Client: What surface of the target, Protein MIX23 from Endopterygota, is in play for this 64-residue minibinder?

Target sequence: MATVSVGCGDFLEFQDALKKMRQIDDKIIYMLNTILPTESFKGQVDPTVKCKDLYEQIQSGHKTRELAITRCLNASKEKVKQLKTERDNGNESPQLLKALRKEQNTLRLLQSELNIEEVVKEHTIDVYYNKCRVFYKPPNIQI

Starting binder: RRRFAADDDDDFFVELEQLIDLLYIYFRYRRRGDDATNKRFRGFFRRFLVIFRSRLRRIFSLLA

In silico complex, binder last:
């Protein structure tokens, strides 16, 4: 199984990996223009099959990104918990307090990435549905 | 060690870059229908505002 191997240790690298995984979402209009027939392409490919396949790609991409963000979010929560425990056990070093603030900021940024992912998903689904609804209506689509 | 904090400058630029990226995402991925007052647009705008205010608060805290 091929996956993008992106660690949680550097938020900016993780964020860049998320942006690279949004290529379908970034180019959704182009993708739709490519898969839907013009008059010269009628009879080559069933638009229902193409729309269904594109929907599955969109949802798979979103779910993959959502799970990756959730994994890093949970890891960051555990690291914050560990740093707070060490502080509460009497370690008040400036290095510990700086590490705690840094990880709390990373946690905040990761929570915001979940909200961003939902914004991207809602946009992509809206554009998708406007073009594909006459061919394929996915189950449970929220329009 | 001096009170000068190079790490705070790096955090400031990271938060500024995140704010710029958020504005890009807002304009790139905002809904484009004639339904700007509908429920879907209000949900999108609310998510944007939550993120935007959080990043502004962080930027101001780094300037203090």

Consultant: A largely helical face, where hydrophobic side chains lie among charged and polar ones. All the structures and outcomes here come from computation, with nothing measured in a laboratory. Residues belong to the binder unless I attribute them to the target.

Client: What happens with D11L+E15D+R40A?

Consultant: Positions 11 and 15 are in the first helix and 40 is in the second. The starting design, our initial reference, has no reliable placement, so their contacts are unknown. This mutant ranks worse, and its placement is uncertain too.

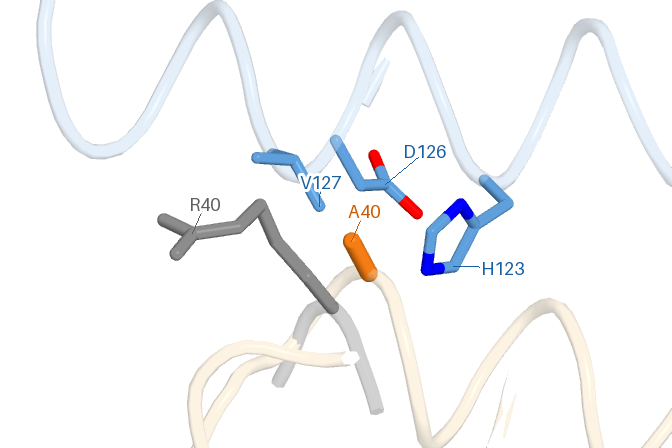
R40A near target H123, D126 and V127, with the old binder superimposed on the new pose, the old side chain gray, the new one orange and target residues blue. In every panel, a dashed line is a polar contact in that particular model; the text follows the consensus of the predictions, so the two can differ.

Client: And E15Q+Q18E+R58E?

Consultant: These alter charges on both helices, again with no known contacts. The mutant is expected to be a weaker binder, and no dependable pose emerges to explain why.

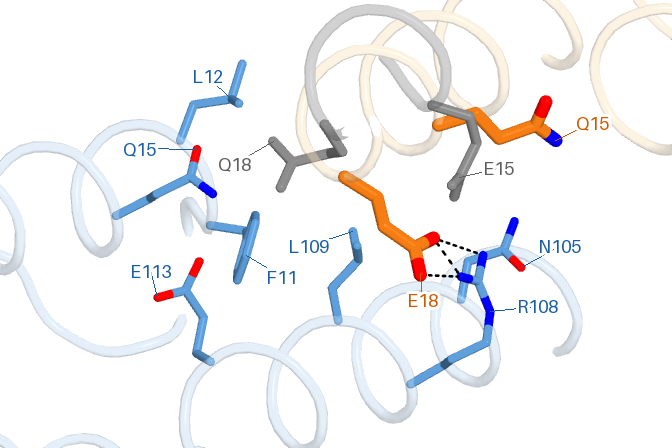
Q18E and E15Q amid target F11, L12, Q15, N105, R108, L109 and E113.

Client: What about reversing one charge, with E15R?

Consultant: It ranks worse. Neither side chain can be placed against the target with confidence.

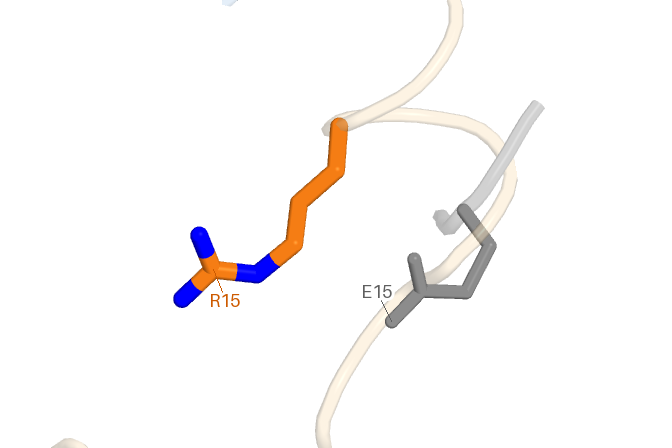
E15R, with the old binder superimposed and no target residue near enough to draw.

Client: How does E15Q+R28P fare?

Consultant: Neither first-helix position has known partners. Binding is predicted to be weaker, and the pose remains unsettled. Proline can disrupt helices, but its role here is unclear.

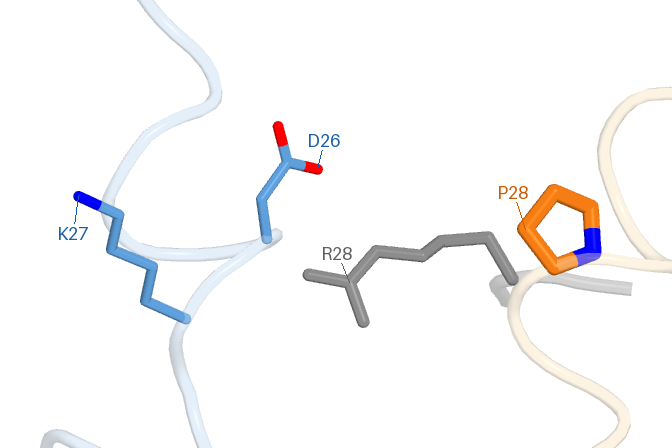
R28P beside target D26 and K27.

Client: What does V14A do?

Consultant: It trims a first-helix valine whose contacts are unknown. This mutant ranks far better and becomes the reference. A definite pose appears, with A14 against target F11 and L109 and a backbone hydrogen bond to target Q15. Alanine probably fits where branched valine is too bulky, and it also favors helix formation.

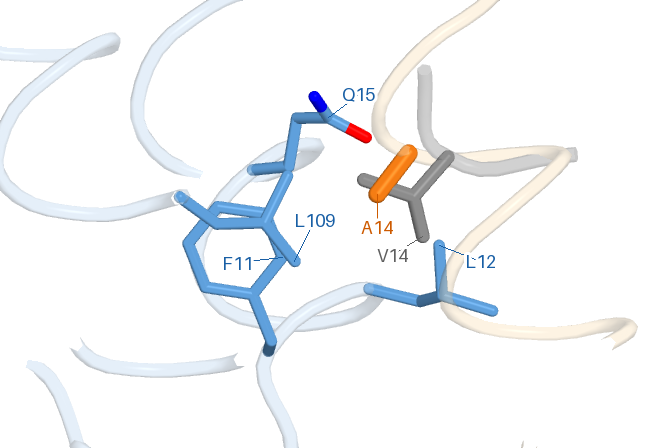
V14A among target F11, L12, Q15 and L109, with the old binder superimposed.

Client: What if D11L+Y24K is added?

Consultant: D11 forms a salt bridge with target K102 and a hydrogen bond with target N105, while Y24 grazes target D26. The mutant is predicted to bind more tightly, so both substitutions carry forward. L11 rests on target N105 and L109, plausibly extending the hydrophobic patch around A14. K24 approaches the like charge of target K19, and R28 gains a salt bridge to target D26. Neither substitution can take sole credit.

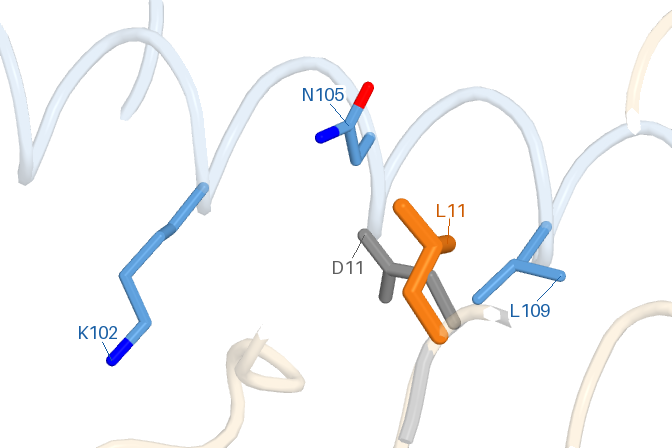
D11L with target K102, N105 and L109.

Client: And A5L+E17L+Y29P, all in the first helix?

Consultant: A5 touches target K102, and Y29 target H123. E17 lies against target Q15 and K19, forming a salt bridge with the lysine. A weaker binder is expected. L5 finds no lasting partner, L17 keeps only target Q15, and P29 merely brushes target I29 and H123. R32 also loses target D126 and V127, perhaps because proline distorts the helix end.

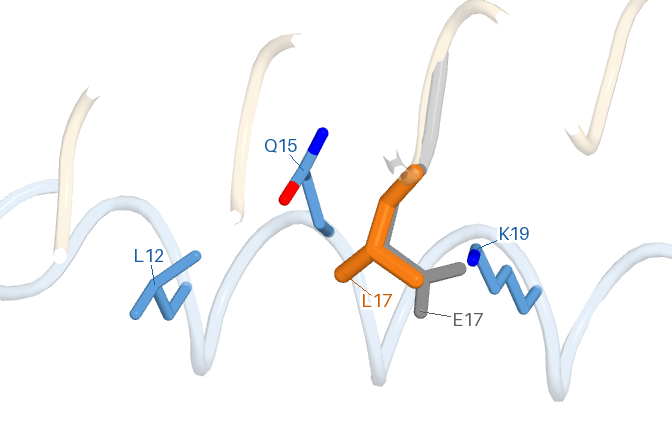
E17L near target L12, Q15 and K19.

Client: Where does R32D+R47K+A64Q land?

Consultant: R32, late in the first helix, pairs with target D126 and touches target V127. R47, in the second, contacts target V119 and pairs with target E122. Terminal A64 has no steady partner. The mutant ranks better and is the new reference. D32 meets target I29, K47 keeps the salt bridge, and Q64 stays free. Y29 now packs against target D126, so a local rearrangement may help, though no substitution is isolated.

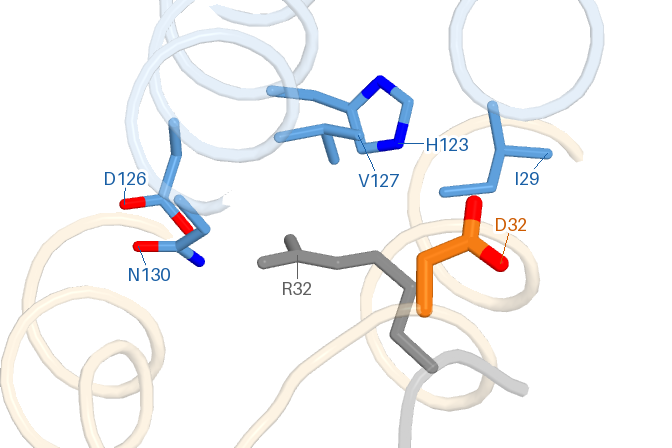
R32D with target I29, H123, D126, V127 and N130.

Client: What about E15L+I51F?

Consultant: E15 leans on target L109, and I51, in the second helix, on target N115. Predicted binding is far weaker. L15 keeps its partner, but F51 meets target R108 and the pose shifts. The hydrogen bonds from Q18 to target S112 and from Y29 to target D126 disappear. The larger ring may displace the binder, although L15 could contribute.

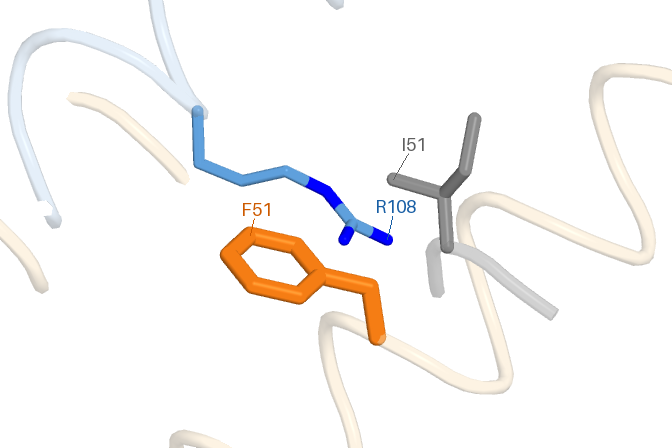
I51F beside target R108, with the old binder superimposed.

Client: And Y29F alone?

Consultant: Y29 lies on target H123 and D126 and hydrogen-bonds to the aspartate. The mutant ranks worse. F29 retains the packing but cannot make that bond, and R40 loses its hydrogen bond to target N130. The hydroxyl apparently helps organize this polar cluster.

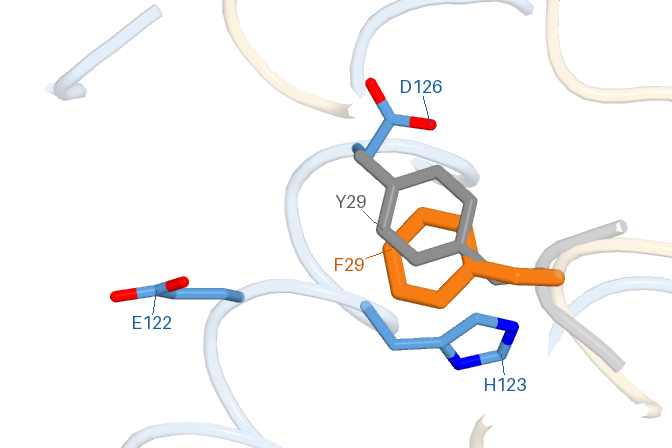
Y29F near target E122, H123 and D126.

Client: How about D9Q+E17N+R28D?

Consultant: D9 has no regular partner. E17 touches target Q15 and pairs with target K19, while R28 touches target H123 and pairs with target D26. The ranking is about level, so the reference stays. N17 hydrogen-bonds to target Q15, D28 keeps target H123, and K24 takes over the salt bridge to target D26, possibly compensating.

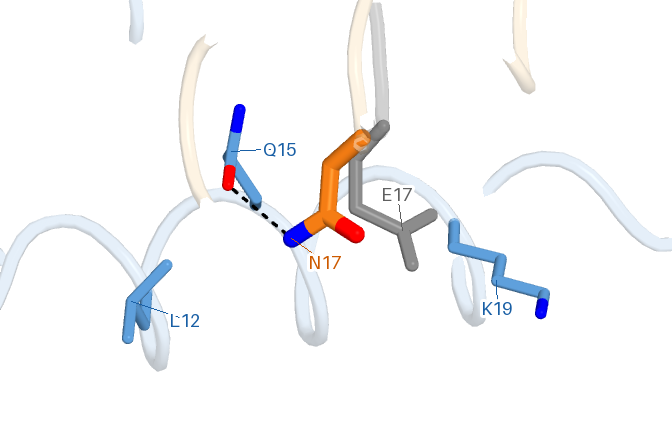
E17N beside target L12, Q15 and K19.

Client: What comes of G33T+R58A?

Consultant: G33, in the connecting loop, makes no stable contact. R58, in the second helix, lies against the similarly charged target R108. Predicted binding hardly changes, and the reference stands. Neither new residue engages the target, so lost packing may balance relieved repulsion.

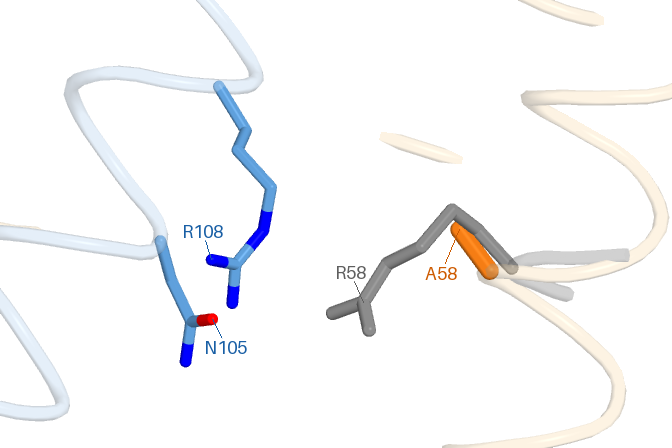
R58A with target N105 and R108.

Client: And Y29S+R40N+F44N?

Consultant: Y29 holds target H123 and D126. R40 pairs with target D126, hydrogen-bonds to target N130 and touches target I143. F44, in the second helix, covers target V119. This is expected to be a far weaker binder. S29 and N44 hydrogen-bond to target H123 and D126 respectively, while N40 keeps only target I143. Short polar groups seemingly cannot replace two rings and a salt bridge.

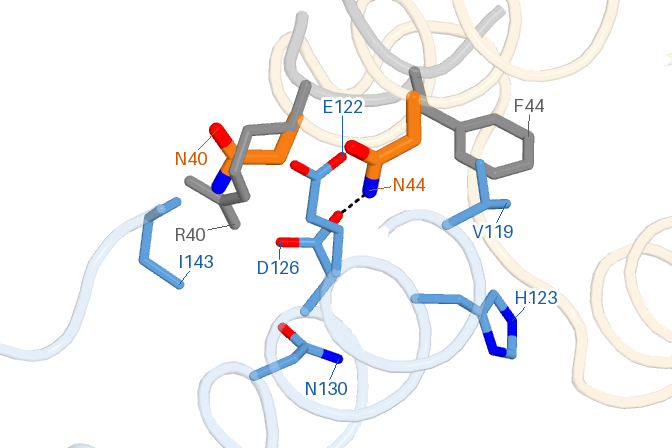
R40N and F44N with target V119, E122, H123, D126, N130 and I143.

Client: What does E17N do by itself?

Consultant: It replaces the glutamate bridging to target K19 and touching target Q15. The mutant ranks about the same and is not kept. N17 packs against and hydrogen-bonds to target Q15, which suggests the salt bridge is replaceable.

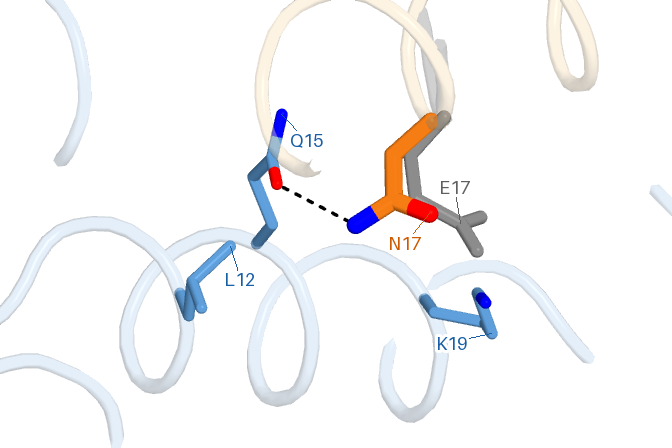
E17N alone, near target L12, Q15 and K19.

Client: What about Q18E+R28M+Y29F?

Consultant: Q18 hydrogen-bonds to target S112, E113 and the backbone of target L109, and touches target I116. R28 pairs with target D26, and Y29 bonds to target D126. The mutant ranks far worse. E18 keeps the bond to target S112, but ordinarily cannot donate hydrogen bonds and faces negative target E113. M28 loses the salt bridge and F29 its hydrogen bond. Y29F costs less alone, so the other substitutions probably add to the damage.

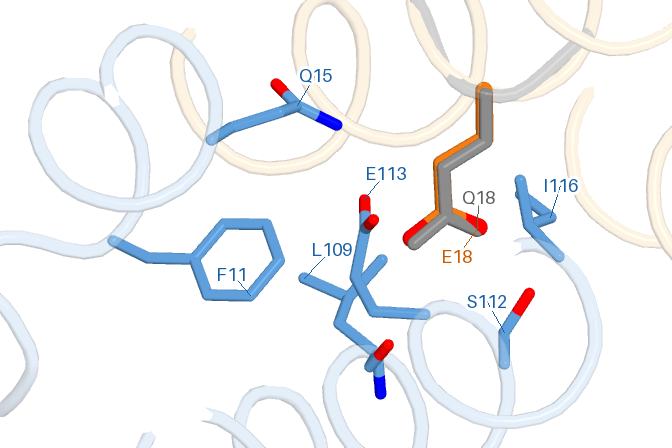
Q18E among target F11, Q15, L109, S112, E113 and I116.

Client: And D21M+R55Q?

Consultant: D21, in the first helix, skims target K19 and R22. R55, in the second, lies against target S112 and hydrogen-bonds to it. The mutant is predicted to bind far more weakly. M21 reaches target I116, but Q55 scarcely meets target S112. Q18 loses its bond to that serine too, and R40 its bond to target N130. Crowding by methionine or the shorter reach of glutamine could be responsible.

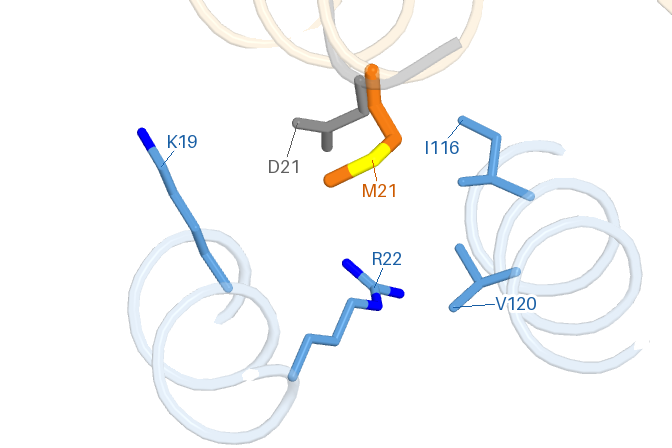
D21M with target K19, R22, I116 and V120.

Client: Which design comes out best?

Consultant: The one carrying D11L+V14A+Y24K+R32D+R47K+A64Q. It ranks far better than the start, and its interface is predicted with confidence.

Final binder: RRRFAADDDDLFFAELEQLIDLLKIYFRYRRDGDDATNKRFRGFFRKFLVIFRSRLRRIFSLLQ

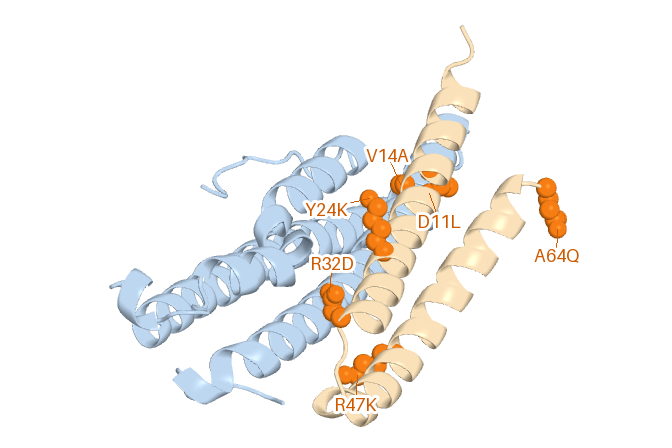
The whole final complex, with the target pale blue, the binder pale orange and side chains differing from the start as orange spheres.

Client: So what does this target want from a binder?

Consultant: Most clearly, the predictions favor a small residue at 14, alanine rather than valine, against target F11 and L109. They also favor tyrosine at 29, whose hydroxyl reaches target D126.

The evidence elsewhere comes from combined substitutions or modelled contacts. It supports hydrophobic side chains at 11, 22, 25 and 44, facing target L109, I116, V120 and V119 respectively. It also points to a neutral hydrogen-bond donor at 18, arginine at 40 and 55 for target D126 and S112, and a positive charge at 47 for target E122. Positions 9, 17, 33 and 58 look more tolerant.

The predictions argue against proline at 29, an acid at 18, and shortening 29, 40 and 44 together. Extra bulk at 21 or 51 is also suspect, though neither change appears alone.